Side-chain changes in a minibinder against a Sneathiella thioesterase

The target is a thioesterase from Sneathiella, possibly one domain of the full protein, and the binder is a 65-residue minibinder.

Target sequence: MNNIPDGFTKSPRRSPLTDPWEPIYVKMAEAGGILAIEVREAHCNGRGFAHGGMIAALSDNTMGMSLVLKARKKFENDKLSAVTLSMTTDYVDSAQICDWLEFRANVLKVGRSIGFTEMKVVAIRDGEERLIARANASFKLV

Starting binder sequence: SDDDVRVRVVRADDNNPLLVEVIRKDGSKKFAALVDADDYDLDDYNLTEEEKELVRKAIKEKLAR

Predicted structure:
Amino acid sequence: MNNIPDGFTKSPRRSPLTDPWEPIYVKMAEAGGILAIEVREAHCNGRGFAHGGMIAALSDNTMGMSLVLKARKKFENDKLSAVTLSMTTDYVDSAQICDWLEFRANVLKVGRSIGFTEMKVVAIRDGEERLIARANASFKLV
Amino acid sequence: SDDDVRVRVVRADDNNPLLVEVIRKDGSKKFAALVDADDYDLDDYNLTEEEKELVRKAIKEKLAR
């Protein structure tokens, strides 16, 4: 508890893919949701750095959740969901064990059938912030 | 008055997560959080007792639909 930044709580959203990566935390910001983890061995590749696939999966999850929430609110329709159409992830740096890693989504546009999002993944260690990855995605609203 | 907030609840997934927003008269958000509909504790948030009751009512109404 004392290591969790203000505003974060354990995410109530679960999935079989992300279960091995628990605990996963969430904070809701104006631009979108923010998921976060403390990097542990379960998140890492064989070289001890946060795995690029894990980063991509949590980025997709955060962007998709954020888009669906804004779309459901905008259209007053709790039956809307989202399917990823396209996602690009650029890896800028490495994250390592003990980093606090935040997946910060920004919903760019909520159209009637397609939504657009972007993402920054940042690592925080000793109060310093480093950019780890960036992403953008489009989703079909269904 | 200072109790003039409204509560908006949005389903966040097919399971049970809800987005809960407490919104002031001017439209600004006092509070937003993702909660578990089956197991939430509003004492973890900076809300008045009156605001907590409004949130509980809004969640109950949302789940009844």

The site on the target comprises helical residues M65, L69, R72 and K73, strand residues V26 and M28, and loop residues T9, P12, R13 and D78. All structures and effects described here are predictions from a structural model and remain unverified by experiment. Each mutant is made from, and compared with, the working design, meaning the best binder so far. Changes always refer to the binder.

1. Against the target, the L19W + L34Q form is predicted to perform far worse than the working design. Binder L19, on strand 2, rests against target M28 and L69, while binder L34, on strand 3, meets target P12, R13, V26 and M28. The mutant has no reliable placement on the target. Tryptophan may crowd this largely nonpolar patch, and glutamine may bury an unpaired amide in it.

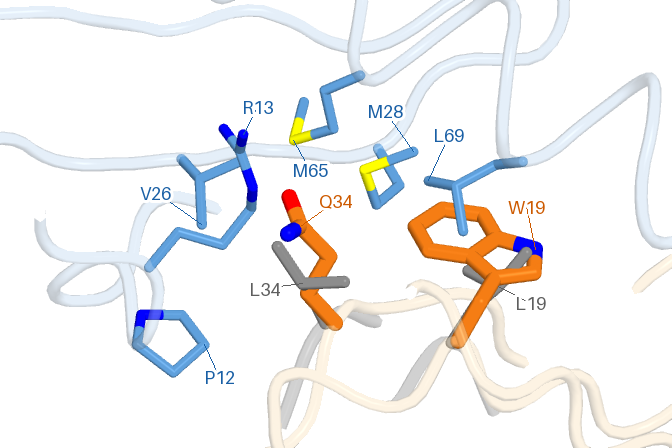
L19W + L34Q, overlaid on the working design's pose near target P12, R13, V26, M28 and L69, with old side chains gray, new ones orange and target residues blue. In every panel, a dashed line is a polar contact in that particular model; a bond that most other predictions lack is treated as absent in the text.

2. Summary for R11V + A33D: a large predicted setback. Binder R11, on strand 1, hydrogen-bonds through its backbone to target R72 and lies against target D78; binder A33, on strand 3, grazes target M28. The model cannot settle on a complex for the mutant. A carboxylate near methionine is a plausible liability, although the loss of the arginine may also contribute.

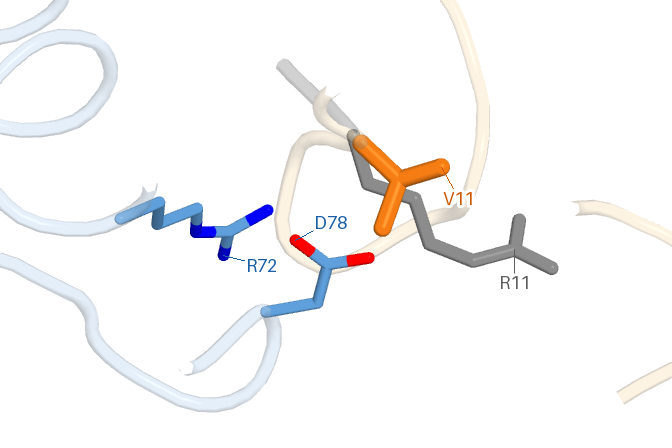
R11V, overlaid on the working design's pose beside target R72 and D78.

3. Per the model, binding after R11K + D36W moves sharply downward. Lysine keeps the positive charge that binder R11 holds near target D78, whereas tryptophan puts a large ring at the end of strand 3, where binder D36 only brushes target P12. No dependable binding mode emerges. The tryptophan is the more drastic change, but the two effects cannot be separated.

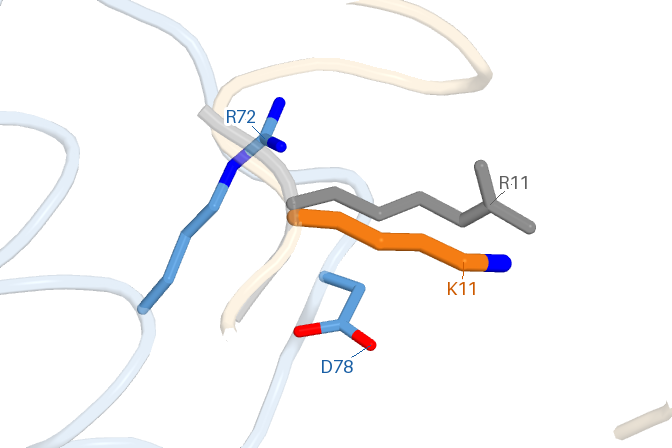
R11K beside target R72 and D78.

4. As a result of A12Y + D13E, predicted affinity decreases greatly. In the loop after strand 1, binder A12 sits against target L69 and binder D13 forms a salt bridge with target R13. The mutant's position on the target is unresolved. Tyrosine may be too large for the space by the target helix, and glutamate, though still acidic, shifts the charge outward.

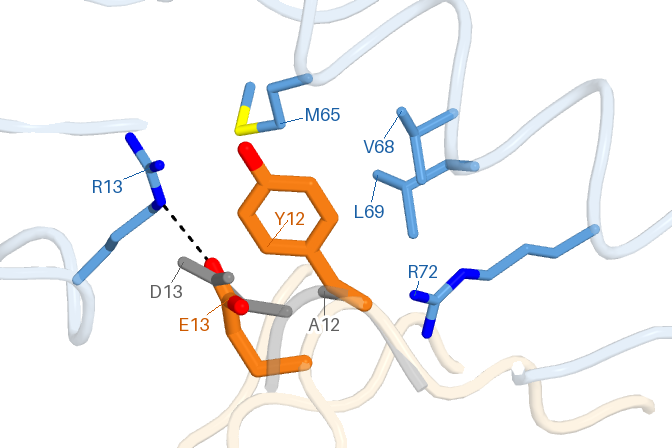
A12Y + D13E with target R13, M65, V68, L69 and R72.

5. If the binder undergoes K29I + I59V, its complex with the target is expected to form more readily. Binder K29, on strand 3, has a salt bridge with target E30 but also lies close to the like charge of target K73. Isoleucine gives up both and touches target K73 lightly. Relief of repulsion may outweigh the lost bridge, though binder position 59, in the helix and without steady target contact before or after, could act through the fold. Both changes are carried forward.

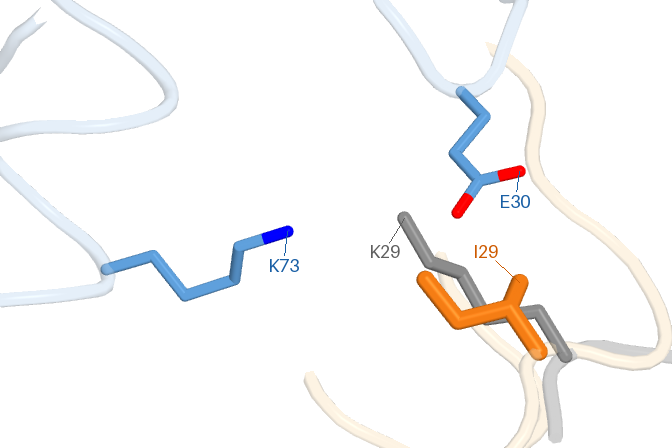
K29I with target E30 and K73.

6. Think of A12I + D13N as a severe downgrade to predicted binding. In the new working design, binder A12 lies just within reach of target R13, L69 and R72, and binder D13 skims target R72. The mutant yields no trustworthy complex. Despite these light contacts, the loop may lack room for a branched side chain, or may need its negative charge between the target arginines.

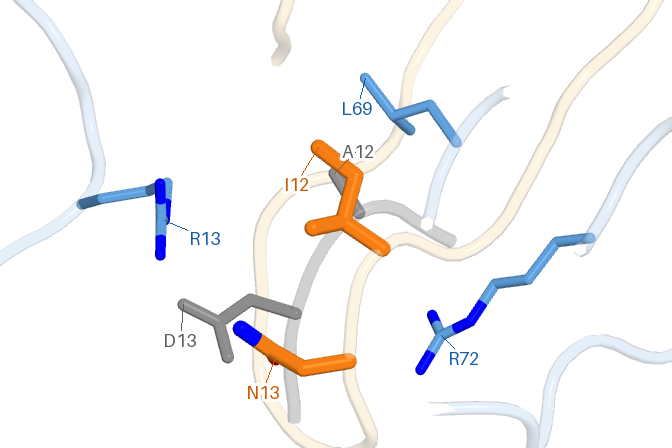
A12I + D13N with target R13, L69 and R72.

7. Against the target, the R11F + A12S form is predicted to fare far worse than the working design. Phenylalanine replaces the binder arginine alongside target D78, and serine adds a hydroxyl near target L69. The model places the mutant with little certainty. An aromatic ring is a poor partner for aspartate and a hydroxyl for leucine, so either change could be responsible.

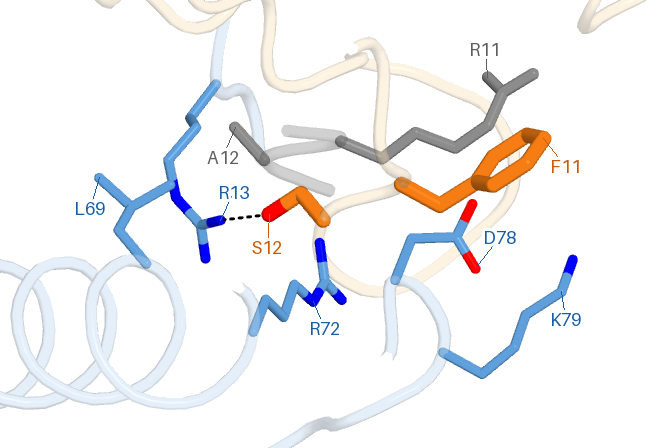
R11F + A12S with target R13, L69, R72, D78 and K79.

8. Summary for R8A + I29F: a major setback in modelled binding. Binder R8, on strand 1, leans on target K73 despite their shared charge, and binder I29 lightly touches the same lysine. No clear bound arrangement remains. Removing a positive charge here is evidently no guarantee of a gain: alanine may forfeit useful packing, or phenylalanine may be too bulky.

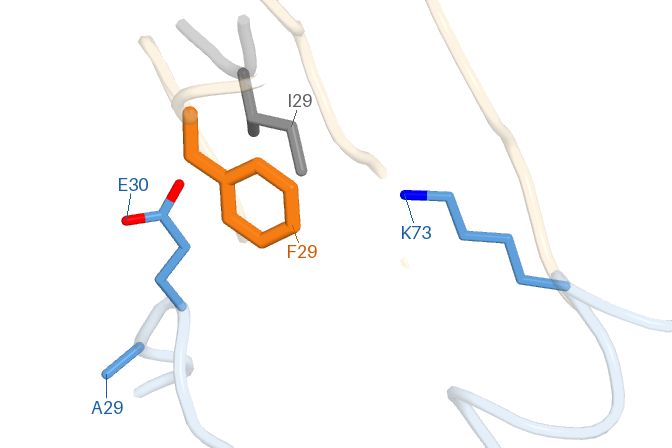
I29F with target A29, E30 and K73.

9. Per the model, binding after A32P + L34V falls steeply. Both positions are on strand 3, where binder A32 grazes target M28 and binder L34 spans target P12, R13, V26 and M28. The mutant has no convincing fit to the site. Proline removes a backbone NH and may distort the strand, while valine may be too short to cover the leucine's patch.

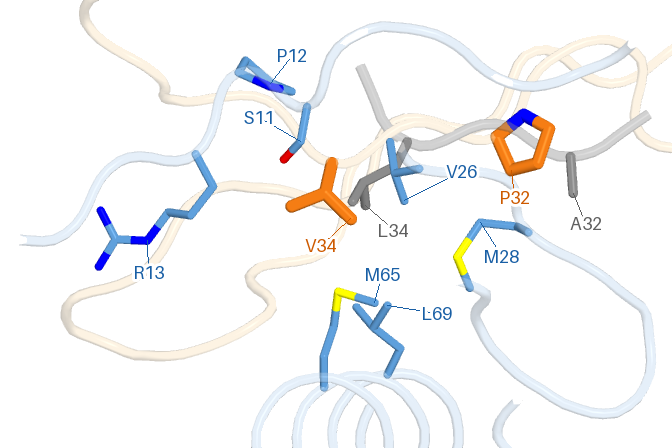
A32P + L34V with target P12, R13, V26, M28, M65 and L69.

10. As a result of A33Q, computed affinity decreases markedly. Binder A33 has only marginal contact with target M28, yet this change alone leaves the complex poorly defined. That contact does not explain so large an effect. A longer, polar side chain may disturb the binder's fold or the seating of strand 3, as the earlier aspartate might also do.

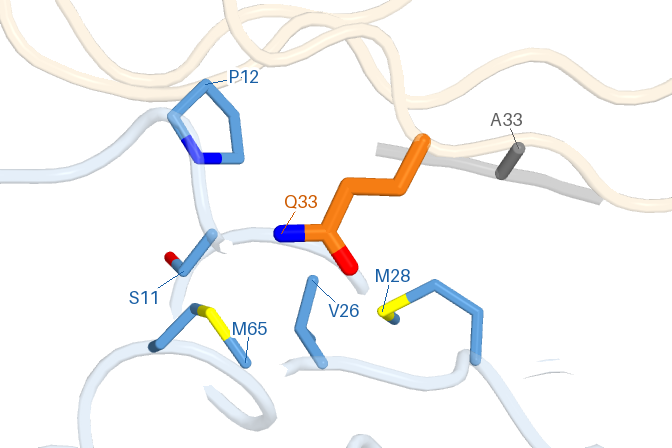
A33Q, overlaid on the working design's pose near target P12, V26, M28 and M65.

11. If the binder undergoes L19M + K62I, its complex is expected to form much less readily. Methionine offers a more flexible nonpolar chain in place of binder L19 against target M28 and L69. Isoleucine cannot make the salt bridge from binder K62, in the helix, to target D78. The mutant lacks a credible docked position, which may reflect poorer packing, the lost charge pair, or both.

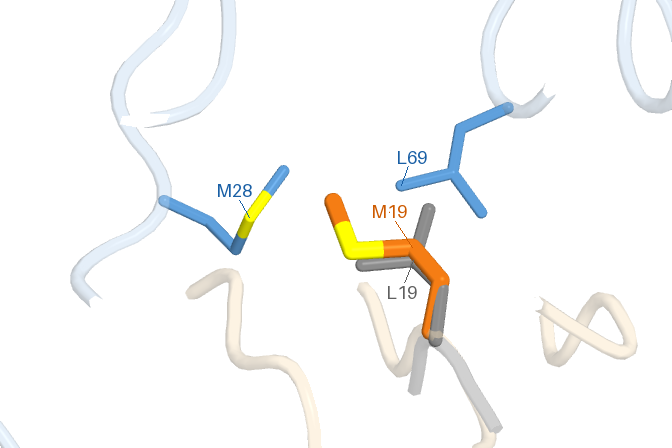
L19M with target M28 and L69.

12. Think of L19F + A33L as a large downgrade to modelled binding. Both changes add nonpolar bulk near target M28, which binder L19 contacts firmly and binder A33 faintly. The model finds no reliable way to seat the mutant. Alongside the earlier mutants at these positions, this suggests that size and shape matter here more than added hydrophobicity.

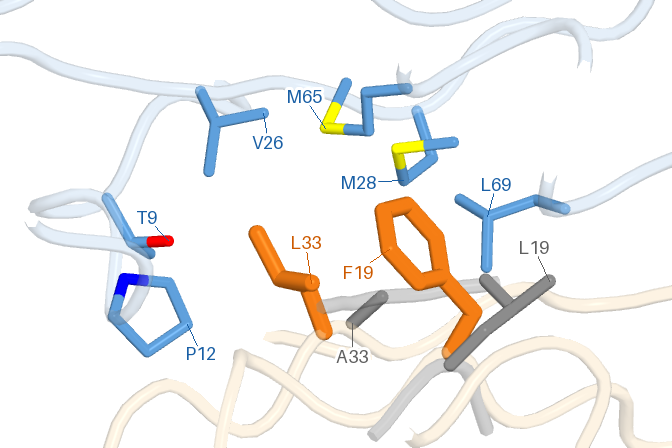
L19F + A33L, overlaid on the working design's pose near target P12, V26, M28, M65 and L69.

13. Against the target, the K60A form is predicted to perform on a par with the working design. Neither lysine nor alanine at this binder helix position has a lasting contact with the target, and alanine suits a helix, which probably explains the tolerance. The change is not carried forward.

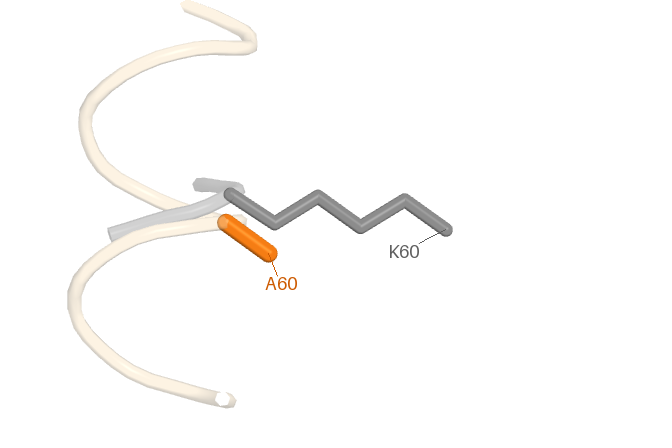
K60A, with no target residue near enough to be drawn.

14. Summary for L34F + K62A: a substantial predicted setback. A rigid ring replaces binder L34 against target P12, R13, V26 and M28, and alanine removes the charge that binder K62 pairs with target D78. The mutant's binding mode is uncertain. Polar, smaller and larger replacements for binder L34 have now all accompanied losses, suggesting a close fit for leucine, though each comes with a second change.

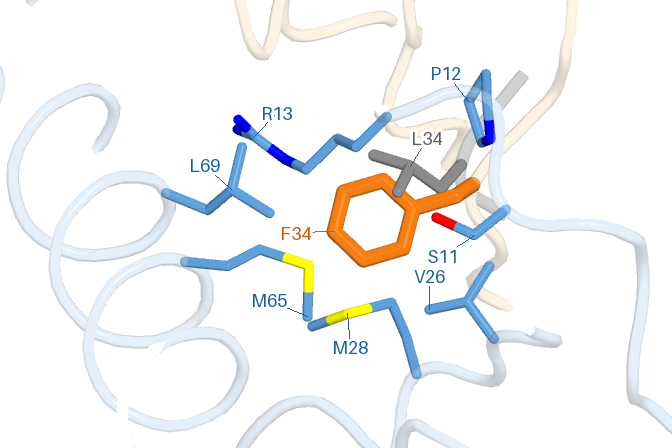
L34F with target P12, R13, V26, M28, M65 and L69.

15. Per the model, binding after P17A moves upward. Binder P17, at the start of strand 2, presses against target P12 and R13; alanine retains only the contact with target P12. Elsewhere, binder D13 now rests on target R13, and binder R11 gains a backbone hydrogen bond to target D78. The smaller residue seems to let the adjacent binder loop settle against the target. P17A is carried forward.

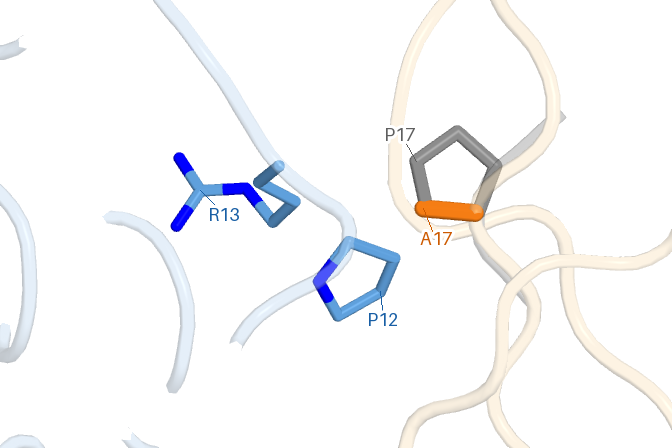
P17A with target P12 and R13.

16. As a result of A17V + A33S, predicted affinity decreases. Binder V17 reaches target R13 as well as P12, as proline did, and binder S33 brushes target T9 in addition to M28. However, binder D13 loses its packing against target R13, and binder E21 its packing against target K73. Bulk at binder position 17 may compete with the loop for the target arginine, although the serine could share the blame.

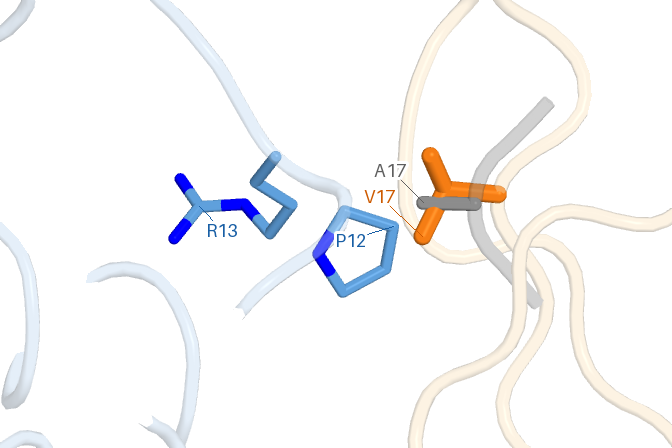
A17V with target P12 and R13.

17. If the binder undergoes R11P + V35I, its complex is expected to form more readily. Binder P11 keeps the backbone hydrogen bond to target R72 and the packing against target D78, but loses the hydrogen bond to the latter. Binder I35, on strand 3, grazes target P12 just as valine did. Binder V10 now also reaches target L69, and binder A12 gains a backbone hydrogen bond to target R13. Proline may hold the loop in a favorable shape, which valine, lysine and phenylalanine would not enforce, but its effect is not isolated. Both changes are carried forward.

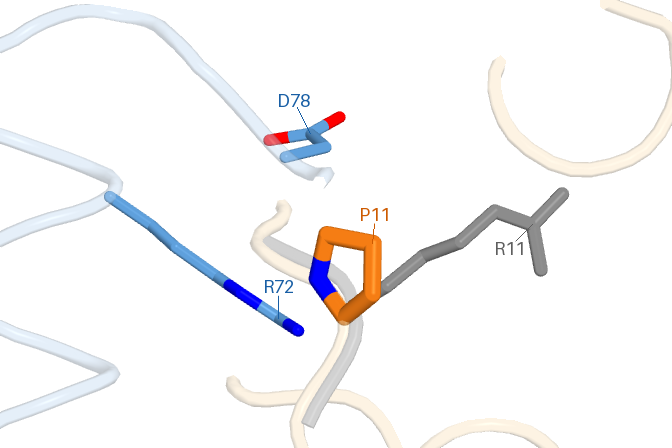
R11P with target R72 and D78.

18. Think of V10I + N46K as neutral for predicted binding. On strand 1, binder V10 lies against target L69, R72 and K73; isoleucine keeps the latter two but loses target L69, so its extra carbon appears to bring no better fit. Binder position 46, in a loop, has no persistent target contact with either side chain. Neither change is kept.

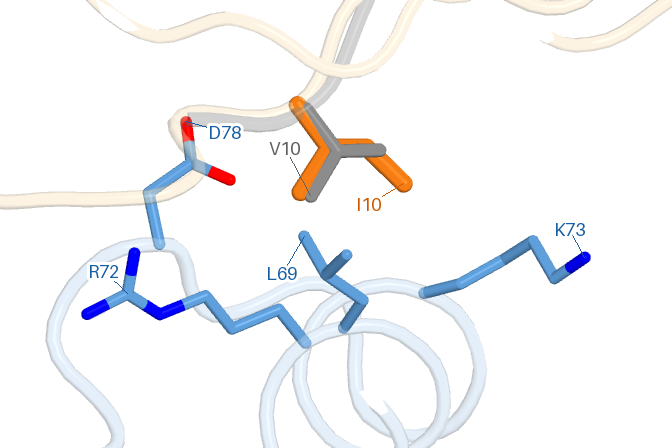
V10I with target L69, R72, K73 and D78.

19. Against the target, the V10I + V22I form is predicted to perform about as well as the working design. Binder I10 again contacts target R72 and K73 without L69, and binder position 22, on strand 2, stays without steady target contact. Binder E21 loses its packing against target K73 at no evident net cost. Neither change is kept.

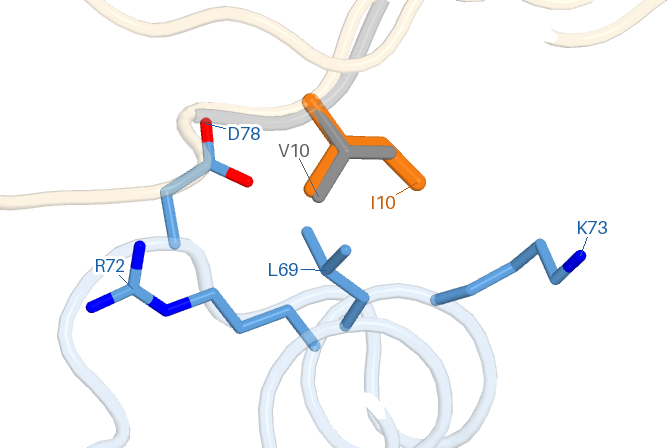
V10I beside target L69, R72, K73 and D78.

The best design overall is mutant 17, which carries R11P + P17A + K29I + V35I + I59V. It is predicted to bind far better than the starting design, and its interface is modelled with confidence.

Final binder sequence: SDDDVRVRVVPADDNNALLVEVIRKDGSIKFAALIDADDYDLDDYNLTEEEKELVRKAVKEKLAR

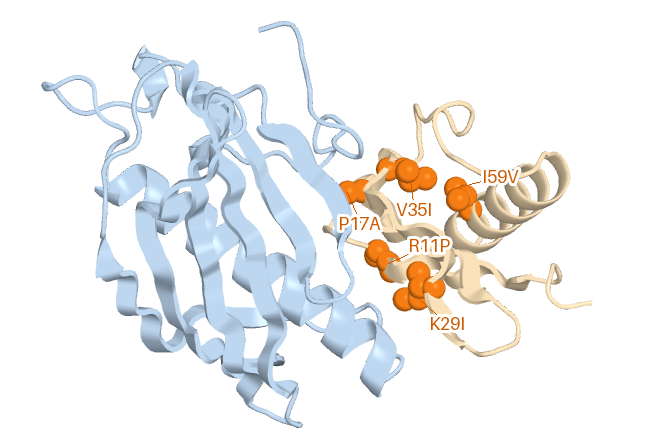
The whole final complex, with the target pale blue, the binder pale orange and side chains that differ from the start shown as orange spheres.

The predictions favor a binder that covers the target's nonpolar patch with closely fitted aliphatic side chains: binder L19 against target M28 and L69, binder L34 against target P12, V26, M28 and M65, and valine or isoleucine at binder position 10 against target R72 and K73. Backbone hydrogen bonds run from binder P11 to target R72 and from binder A12 to target R13, with binder D13 resting on that same target R13. At the edges, binder E21 and K62 form salt bridges with target K73 and D78, respectively. Near target K73, the favored design keeps binder R8 but has uncharged isoleucine at binder position 29.

The predictions also favor alanine at binder positions 12, 17 and 33. They argue against larger side chains there, against replacing either interface leucine, against proline at binder position 32, and against removing the charge of binder K62. Only the preferences at binder positions 17 and 33 are supported by single changes; the rest come from paired changes and are less certain.